Client: My target is a DUF2384 domain-containing protein from Marinobacter: MHHPPWKLRRLGGGHHQVILGYTHKCDNRNRRYAMDAATQQSRRDAAFQILTTWRLDPQQKDQLLDEYENVLSVLSIADSLYAIYEGDADRASRWPSRPNAAFGGQTPLEAMLSGDCERVRKYLKYHVYNA

My starting binder is an antibody Fv: VH: EVQLVESGGGLIQPGGSLRLSCSASEFTLSKYATTWVRQAPGKGLEWVSIIGRFAEIDYADSVKGRFSISRDDSRNTLYLQMNSLRAEDTAVYYCARGPGRSQRRAVGFAFDIWGQGTMVTVSS VL: QSALTQPPSASGSPGQSVTISCTGTRSDVGNFGRVSWYQQHPGKAPKLIISEVNKRPSGVPARFSGSKSGNRASLTVSGLQTEDEADYYCSSANTRTDELVFGTGTKVTVL

In silico complex, binder last:
């Protein structure tokens, strides 16, 4: 695991630190303790902002973020897209809504909404780490 | 040798369907952007469809809803399913290889390997 | 997406230079567009001769060069030879939509 080299434009501010377990309100005193409910809410807020840049409607965002495992997957997917597109936030935000050959011609968003966030996360991790 | 070979062209009536294949030798298709480009007799090159290097799919407006691009990684083969064919779809169809996913910066869509094409004729 | 505009023909005598223009928009040629050029002899598949505006792939003669200014890209064939008689196409992607577009094509005749 390494630090992401880029940020999505909509992830600006302190929300990008999700891989380290705490994204905002994190400072040197608190970074090692970022496992509480405030951390989970901070991650949900960051994931909600990311899903807004992917143009999901409110019901779809609520559906995805109902499960905390999906919150973590969204954050990981966003970090991977940022790395893949070398910080081009516009291209990174368009990938989830485009039909994709790795998902049988479905969009990655459709796969995520049908419960397959882990498959999308793993696909992108392959390109980041196996490259 | 590194090459692409198209097949599946032929004569078909309007409204018919064909599936084109593009087999890759000595490189892995899924590591590259791959595209279909067509050329009507006596005319210029026209982009049809692409699978990008991160597997994203796109189509020209003229074929959206009628054509479907896909790839079978186990067979190292790119496909173009063409439905509801029209006379204006008559062309030589080429497949071509674009940028690889190991390239560190965007190079645009430069296609360095082309097949020799397969002819599709849509005529009554 | 509209095709990129090229002159329909260009000609020159052996040893002369021919320059082919490729005119697009801010969204495809102008902004960060990475224009490529293809040579096509009759009955053959296209061959990449310039990528990224001005890069020659291995095996392409140094007499082929490319440039870009504003919404206009150019291919120059210097020291024209009889085998350079072919059709030439530019290509780029729309940087907002990623749609691929080809130019209308230029037939180069060697006199």
């Amino acid at each position: 695991m390494h630090h992401p080299p880029w940020k999505l434009r909509r992830l600006g501010g302190g929300h990008h630190q999700v891989i380290l377990g705490y994204t905002h309100k994190c400072d040197n005193r608190n970074r090692r303790y970022a496992m509480d409910a405030a951390t989970q809410q901070s991650r949900r807020d960051a994931a909600f902002q990311i899903l807004t840049t992917w143009r999901l409607d409110p019901q779809q965002k609520d559906q995805l973020l109902d499960e905390y495992e999906n919150v973590l997957s969204v954050l990981s997917i966003a970090d991977s897209l940022y790395a893949i597109y070398e910080g081009d936030a516009d291209r990174a935000s368009r990938w989830p809504s485009r039909p994709n050959a790795a998902f049988g011609g479905q969009t990655p968003l459709e796969a995520m909404l049908s419960g397959d966030c882990e498959r999308v996360r793993k696909y992108l991790k392959y390109h980041v780490y196996n490259a | 040798e590194v090459q692409l070979v198209e097949s599946g062209g032929g004569l078909i009536q309007p409204g018919g369907s064909l599936r084109l294949s593009c087999s890759a030798s000595e490189f892995t298709l899924s590591k590259y952007a791959t595209t279909w480009v067509r050329q009507a007799p006596g005319k210029g090159l026209e982009w049809v469809s692409i699978i990008g290097r991160f597997a994203e799919i796109d189509y020209a407006d003229s074929v959206k809803g009628r054509f479907s691009i896909s790839r079978d990684d186990s067979r190292n083969t790119l496909y173009l399913q063409m439905n509801s064919l029209r006379a204006e779809d008559t062309a030589v169809y080429y497949c071509a290889r674009g940028p690889g996913r190991s390239q560190r910066r965007a190079v645009g869509f430069a296609f360095d390997i082309w097949g020799q094409g397969t002819m599709v004729t849509v005529s009554s | 997406q509209s095709a990129l505009t090229q002159p329909p023909s260009a000609s020159g005598s052996p040893g002369q230079s021919v320059t082919i223009s490729c005119t697009g928009t801010r969204s495809d040629v102008g902004n960060f567009g990475r224009v490529s050029w293809y040579q096509q002899h009759p009955g053959k598949a296209p061959k990449l001769i310039i990528s990224e505006v001005n890069k020659r792939p291995s095996g392409v003669p140094a007499r082929f060069s490319g440039s870009k200014s504003g919404n206009r890209a150019s291919l120059t064939v210097s020291g024209l030879q009889t085998e350079d008689e072919a059709d030439y196409y530019c290509s780029s992607a729309n940087t907002r939509t990623d749609e691929l577009v080809f130019g209308t094509g230029t037939k180069v005749t060697v006199l």

Where do they meet?

Consultant: At target helices bearing Ile84, Tyr85, Trp95, Tyr123 and His127, a basic cluster of Arg91, Arg94 and Arg98, and the loop from Pro99 to Ala102. Heavy-chain CDR2 supplies most contacts, while light-chain CDR3 faces the arginines. Every structure and binding effect here is computed rather than measured. H: and L: mark the binder's heavy and light chains, unprefixed residues are the target's, and numbering is sequential along each chain.

Client: Following H:alanine 55 to isoleucine and H:aspartate 58 to arginine, how does binding compare with the start?

Consultant: It is predicted to be far worse, so the start stays. Originally, H:Ala55 pairs backbones with Ala101 and H:Asp58 forms a salt bridge with Arg98. The mutant has no reliable placement. Crowding and charge repulsion are both plausible causes.

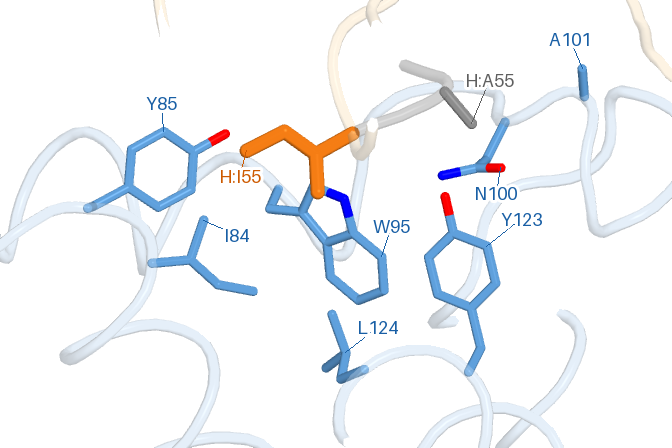
H:alanine 55 to isoleucine near Asn100 and Ala101, with the old side chain gray, the new one orange and target residues blue. These views use one predicted model apiece and draw its polar contacts as dashes; the text follows the consensus of the predictions, so the two can differ.

Client: Before I order H:phenylalanine 54 to leucine, H:serine 102 to glycine and H:glutamine 103 to arginine, do they hurt binding?

Consultant: No, they are predicted to help, making this the best design so far. H:Leu54 keeps phenylalanine's contacts with Ile84 and Tyr85 and adds packing against Trp95 and His127, though a backbone hydrogen bond to Tyr123 goes. H:Gly102 only grazes Ala131, and H:Arg103 makes no lasting contact. Branched leucine may fit this largely hydrophobic pocket better than a flat ring, but its contribution isn't isolated.

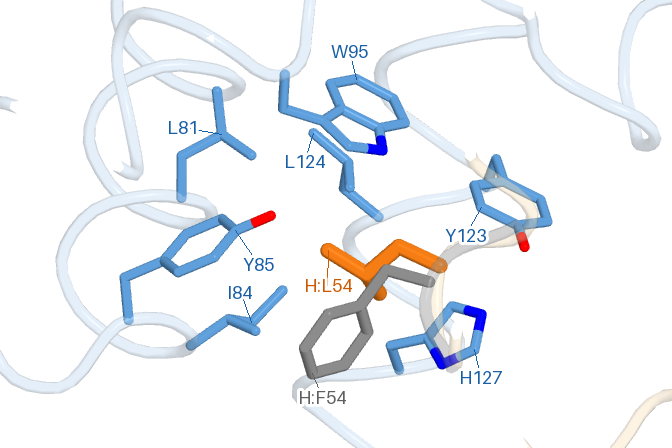
H:phenylalanine 54 to leucine among Ile84, Tyr85, Trp95 and His127.

Client: Quick check on H:glutamate 56 to tryptophan: gain, loss or wash?

Consultant: A predicted wash, so glutamate stays. Either side chain lies against Trp95 and Arg98. New contacts elsewhere with Tyr123 and Arg98 may offset lost packing against Ala101 and Ala102.

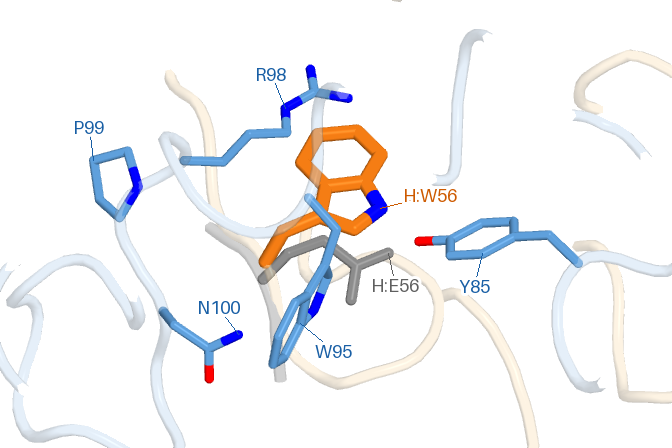
H:glutamate 56 to tryptophan beside Trp95 and Arg98.

Client: Is binding worse or better with H:leucine 54 to phenylalanine, H:alanine 55 to tyrosine and L:threonine 95 to glutamine?

Consultant: Far worse in the prediction, and none is kept. The pocket and loop contacts give way to an uncertain arrangement. Phenylalanine is accommodated in the start and L:Thr95 is peripheral, so I suspect tyrosine's bulk against Ala101.

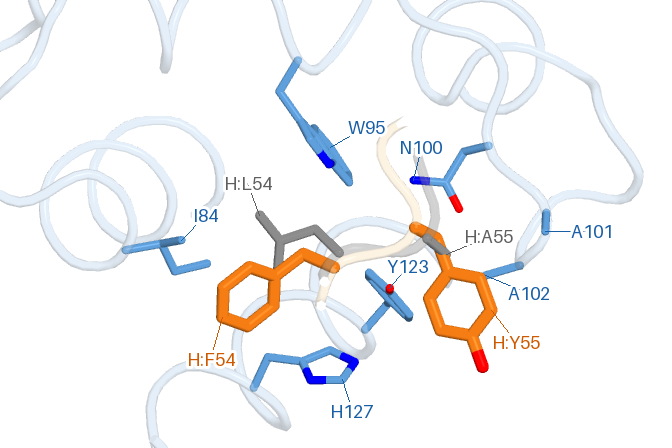
H:leucine 54 to phenylalanine and H:alanine 55 to tyrosine near Trp95 and Ala101.

Client: Predict the consequence of H:isoleucine 57 to tryptophan with L:threonine 95 to glutamine.

Consultant: Much weaker engagement is expected, so both are dropped. H:Trp57 retains the backbone bond to Pro99 but trades Ala101 for Gly105, while L:Gln95 has no stable contact. Despite gains elsewhere, H:Ile51 also loses Ala101, and H:Leu54 its hydrogen bond to Trp95. The large ring may unseat the binder's loop.

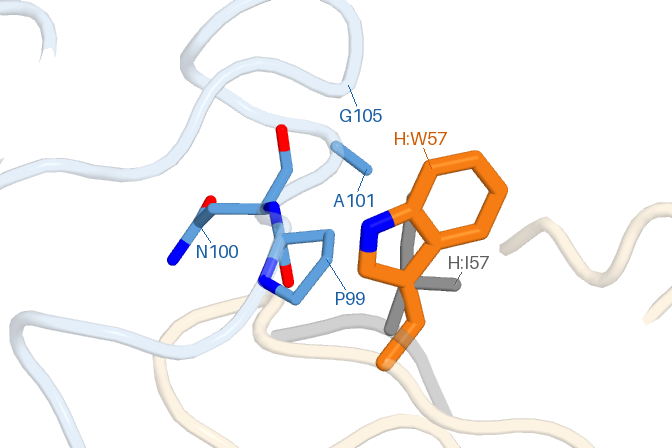
H:isoleucine 57 to tryptophan beside Pro99, Ala101 and Gly105.

Client: What's the verdict on H:alanine 106 to asparagine?

Consultant: No real change in predicted binding, so alanine stays. A backbone hydrogen bond to Glu86 becomes packing against that residue, apparently an even exchange.

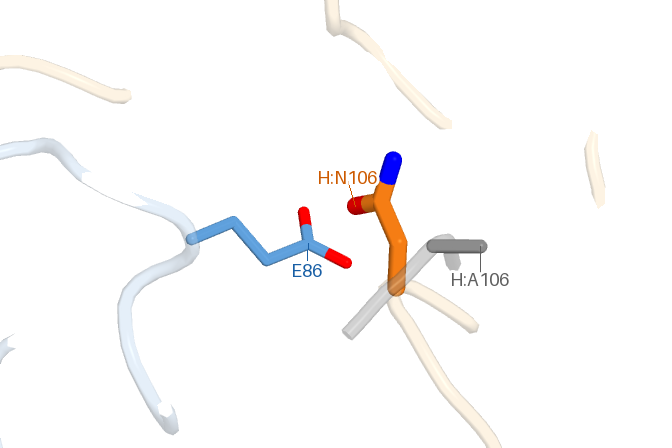
H:alanine 106 to asparagine beside Glu86.

Client: How does H:leucine 54 to tyrosine compare with the best design so far?

Consultant: It is predicted to bind worse, so leucine stays. Tyrosine keeps the backbone bonds and touches Ile84 and His127, but loses packing against Tyr85 and Trp95. A rigid ring with a polar tip seems to suit this pocket less well.

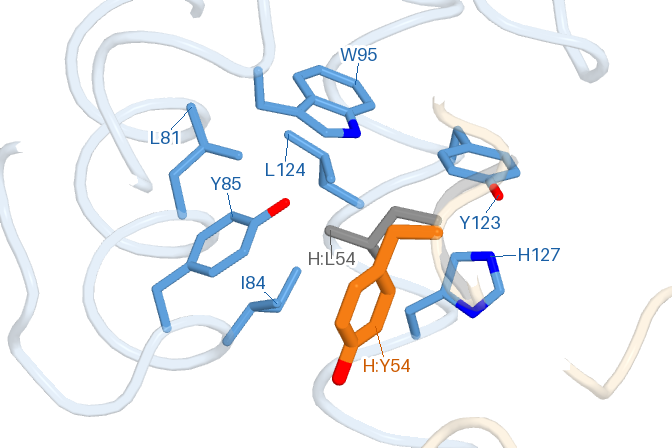
H:leucine 54 to tyrosine among Ile84, Tyr85, Trp95 and His127.

Client: Would H:glutamate 56 to aspartate with H:glycine 108 to glutamate hurt?

Consultant: No, computed binding improves, and both carry forward. H:Asp56 keeps its packing and adds a salt bridge to Arg98, while H:Glu108 reaches Arg91, which glycine does not. H:Arg105 also pairs with Glu86. Matching acids to the arginine cluster probably helps, though neither mutation can take sole credit.

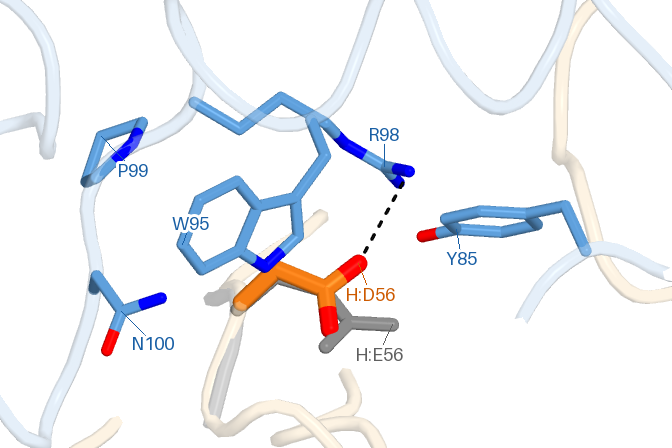
H:glutamate 56 to aspartate beside Trp95 and Arg98.

Client: Gain, loss or wash for H:aspartate 56 to glutamate, H:isoleucine 57 to alanine and H:alanine 106 to histidine?

Consultant: A predicted loss, so none is adopted. H:Glu56 still pairs with Arg98, and H:His106 merely brushes Arg91. H:Ala57 keeps its backbone bond but gives up isoleucine's packing across Pro99, Asn100 and Ala101. The binder shifts, also losing its salt bridge to Glu86. Alanine may be too small to brace the loop.

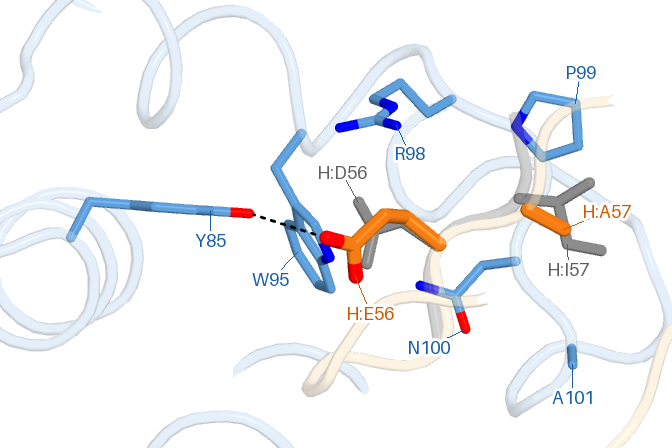
H:aspartate 56 to glutamate and H:isoleucine 57 to alanine near Arg98, Pro99 and Ala101.

Client: Is binding worse or better with H:alanine 55 to lysine?

Consultant: Far worse, as modelled, so alanine stays. Lysine preserves the contacts with Ala101 and Ala102, and only H:Arg105's packing against Glu86 disappears. That doesn't explain so large a drop. Perhaps confining a long, charged side chain here is costly.

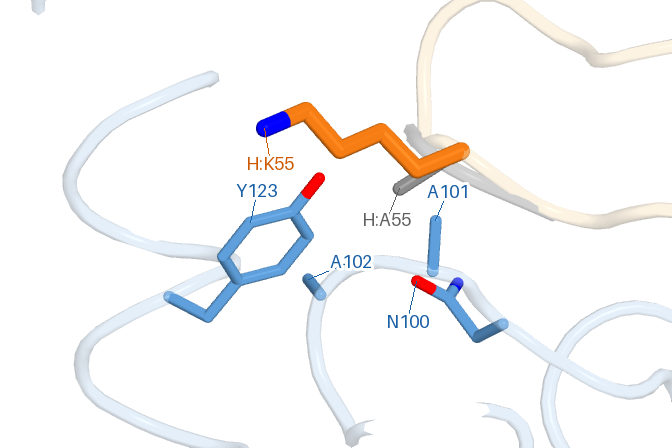
H:alanine 55 to lysine beside Ala101 and Ala102.

Client: What do you predict for H:arginine 105 to alanine with L:threonine 95 to serine?

Consultant: Stronger engagement is expected, and this becomes the best design so far. H:Ala105 gives up the Glu86 salt bridge. L:Ser95 only skims Arg94, where threonine hydrogen-bonds to it and leans on Arg91. L:Asp98 gains packing against Arg91, but the contacts don't readily explain the improvement.

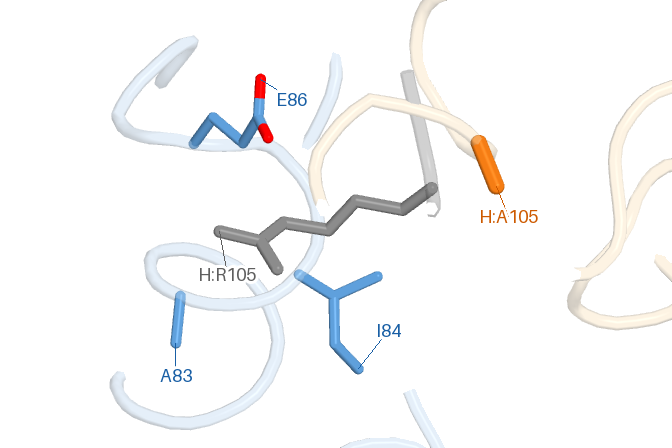
H:arginine 105 to alanine near Ile84 and Glu86.

Client: What's the verdict on L:aspartate 98 to leucine?

Consultant: Unfavorable, with weaker predicted binding, so aspartate stays. It forms salt bridges with Arg91, Arg94 and Arg98. Leucine touches the same residues but cannot balance their charge, which suggests that the acid matters more than filling the space.

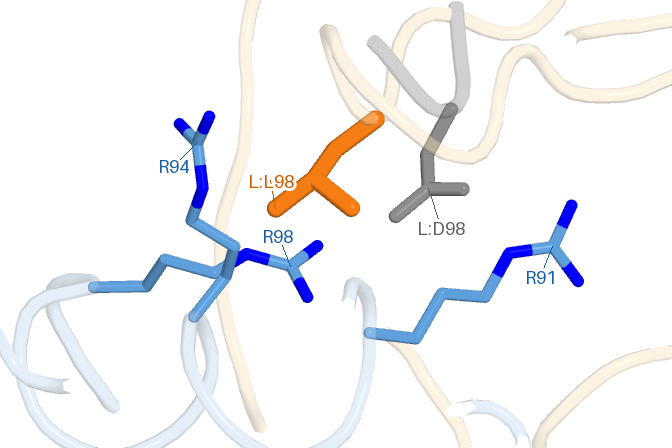
L:aspartate 98 to leucine among Arg91, Arg94 and Arg98.

Client: Following H:leucine 54 to methionine, H:glycine 102 to valine and L:arginine 96 to isoleucine, how does the mutant compare?

Consultant: It is predicted to bind worse and is set aside. H:Met54 keeps most pocket contacts but misses Leu124, which leucine reaches in the best design so far. H:Val102 loses a faint touch on Ala131, and L:Ile96 preserves the backbone bond to Arg94. These small differences single out no culprit.

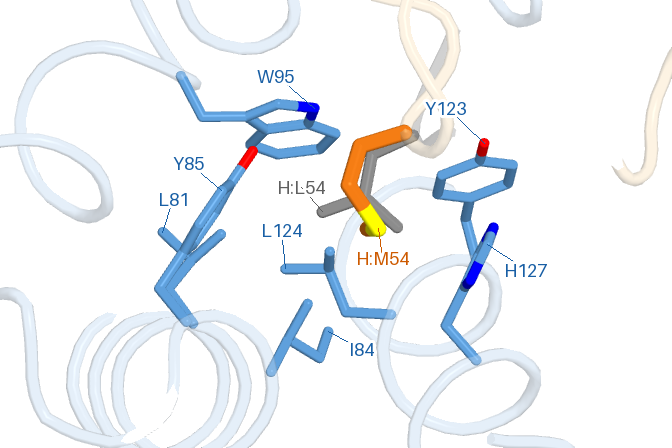
H:leucine 54 to methionine among Ile84, Trp95 and Leu124.

Client: Before I order H:arginine 53 to tyrosine, H:alanine 55 to tyrosine and L:arginine 34 to glutamine, do they hurt?

Consultant: Yes, predicted binding suffers greatly, and none is kept. H:Tyr53 settles against Ile84, and L:Gln34 removes a positive charge near Arg91, both seemingly useful. But H:Tyr55 loses Ala102, H:Ile51 loses Ala101, and H:Ile57 no longer rests against Pro99 and Asn100. Bulk at H:55 may pry the loops apart.

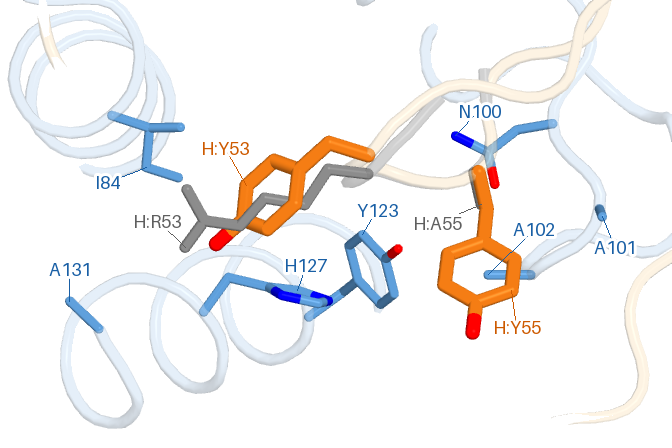
H:alanine 55 to tyrosine and H:arginine 53 to tyrosine near Ile84, Ala101 and Ala102.

Client: Gain, loss or wash for H:leucine 54 to proline with H:isoleucine 57 to leucine?

Consultant: A large predicted loss, so both are discarded. The existing residues supply packing and backbone hydrogen bonds, whereas the mutant cannot be placed with confidence. Proline restricts the backbone and lacks an amide hydrogen, making it a suspect, though H:Leu57 could contribute.

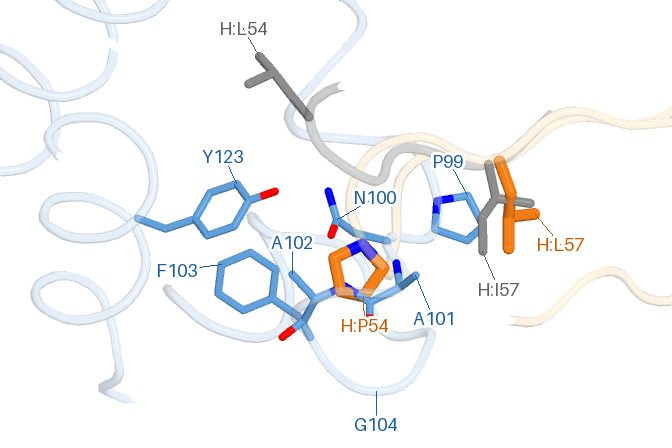
H:leucine 54 to proline and H:isoleucine 57 to leucine, laid onto the earlier design's pose near Pro99, Asn100 and Tyr123.

Client: Is binding worse or better with H:arginine 53 to serine?

Consultant: Neither, by prediction, so arginine stays. It only brushes Ile84, Tyr123 and His127, and serine still skims the latter two, so there seems little to lose. New contacts elsewhere with Glu86 bring no evident benefit.

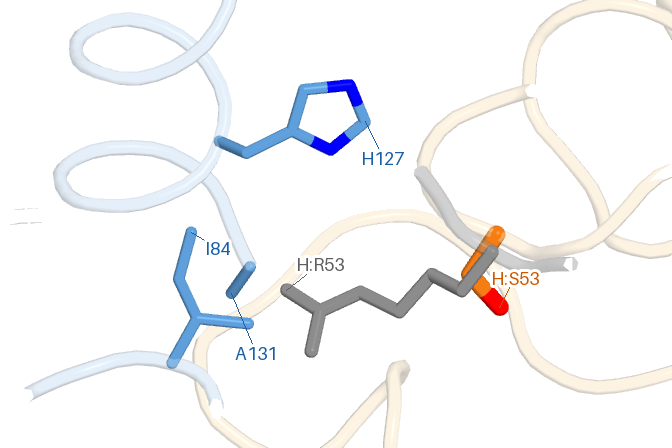
H:arginine 53 to serine near Ile84 and His127.

Client: Predict the consequence of H:aspartate 58 to isoleucine.

Consultant: Stronger engagement is expected, and the mutation is kept. By now H:Asp58 hardly reaches Arg98, which pairs with H:Asp56 and L:Asp98. Isoleucine rests against it, and L:Thr97 gains a backbone hydrogen bond to it. With its charge already matched, Arg98 may profit more from a nonpolar neighbor.

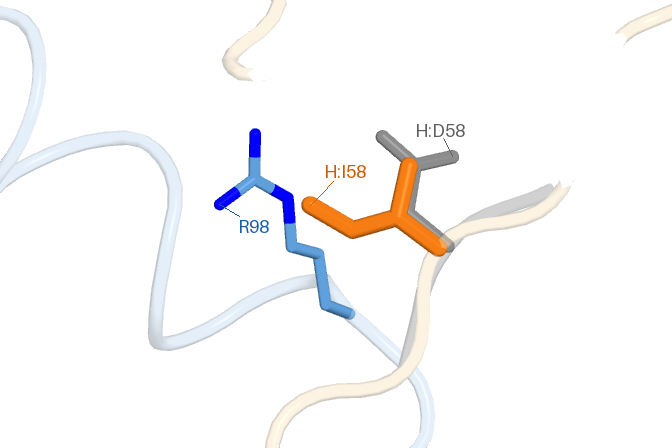
H:aspartate 58 to isoleucine beside Arg98.

Client: Which design is best overall?

Consultant: That mutant, which has a confidently modelled interface and is predicted to bind far better than the start. It carries H:Leu54, H:Asp56, H:Ile58, H:Gly102, H:Arg103, H:Ala105, H:Glu108 and L:Ser95.

Its sequence is: VH: EVQLVESGGGLIQPGGSLRLSCSASEFTLSKYATTWVRQAPGKGLEWVSIIGRLADIIYADSVKGRFSISRDDSRNTLYLQMNSLRAEDTAVYYCARGPGRGRRAAVEFAFDIWGQGTMVTVSS VL: QSALTQPPSASGSPGQSVTISCTGTRSDVGNFGRVSWYQQHPGKAPKLIISEVNKRPSGVPARFSGSKSGNRASLTVSGLQTEDEADYYCSSANSRTDELVFGTGTKVTVL

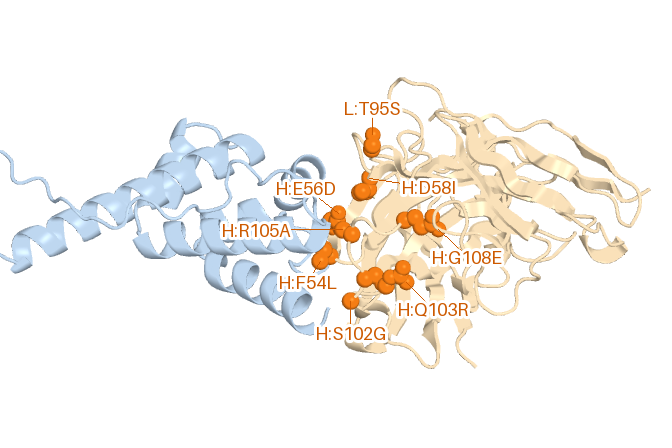
The final complex, with the target pale blue, the binder pale orange and side chains that differ from the start as orange spheres.

Client: What does this target want from a binder?

Consultant: The predictions favor a closely fitted heavy-chain CDR2 whose backbone bonds to Pro99 and Ala101. That means leucine at H:54 for the hydrophobic pocket, a small alanine at H:55, and isoleucine at H:57 to cover the target's loop. They also favor acids facing the arginine cluster, most clearly at L:98, with H:56 and H:108 supported as a pair. Once Arg98 has those partners, isoleucine suits H:58.

They argue against enlarging H:55, placing tyrosine at H:54 or making L:98 hydrophobic. Proline at H:54 and much larger or smaller residues at H:57 also look risky, though that evidence comes from combined mutations.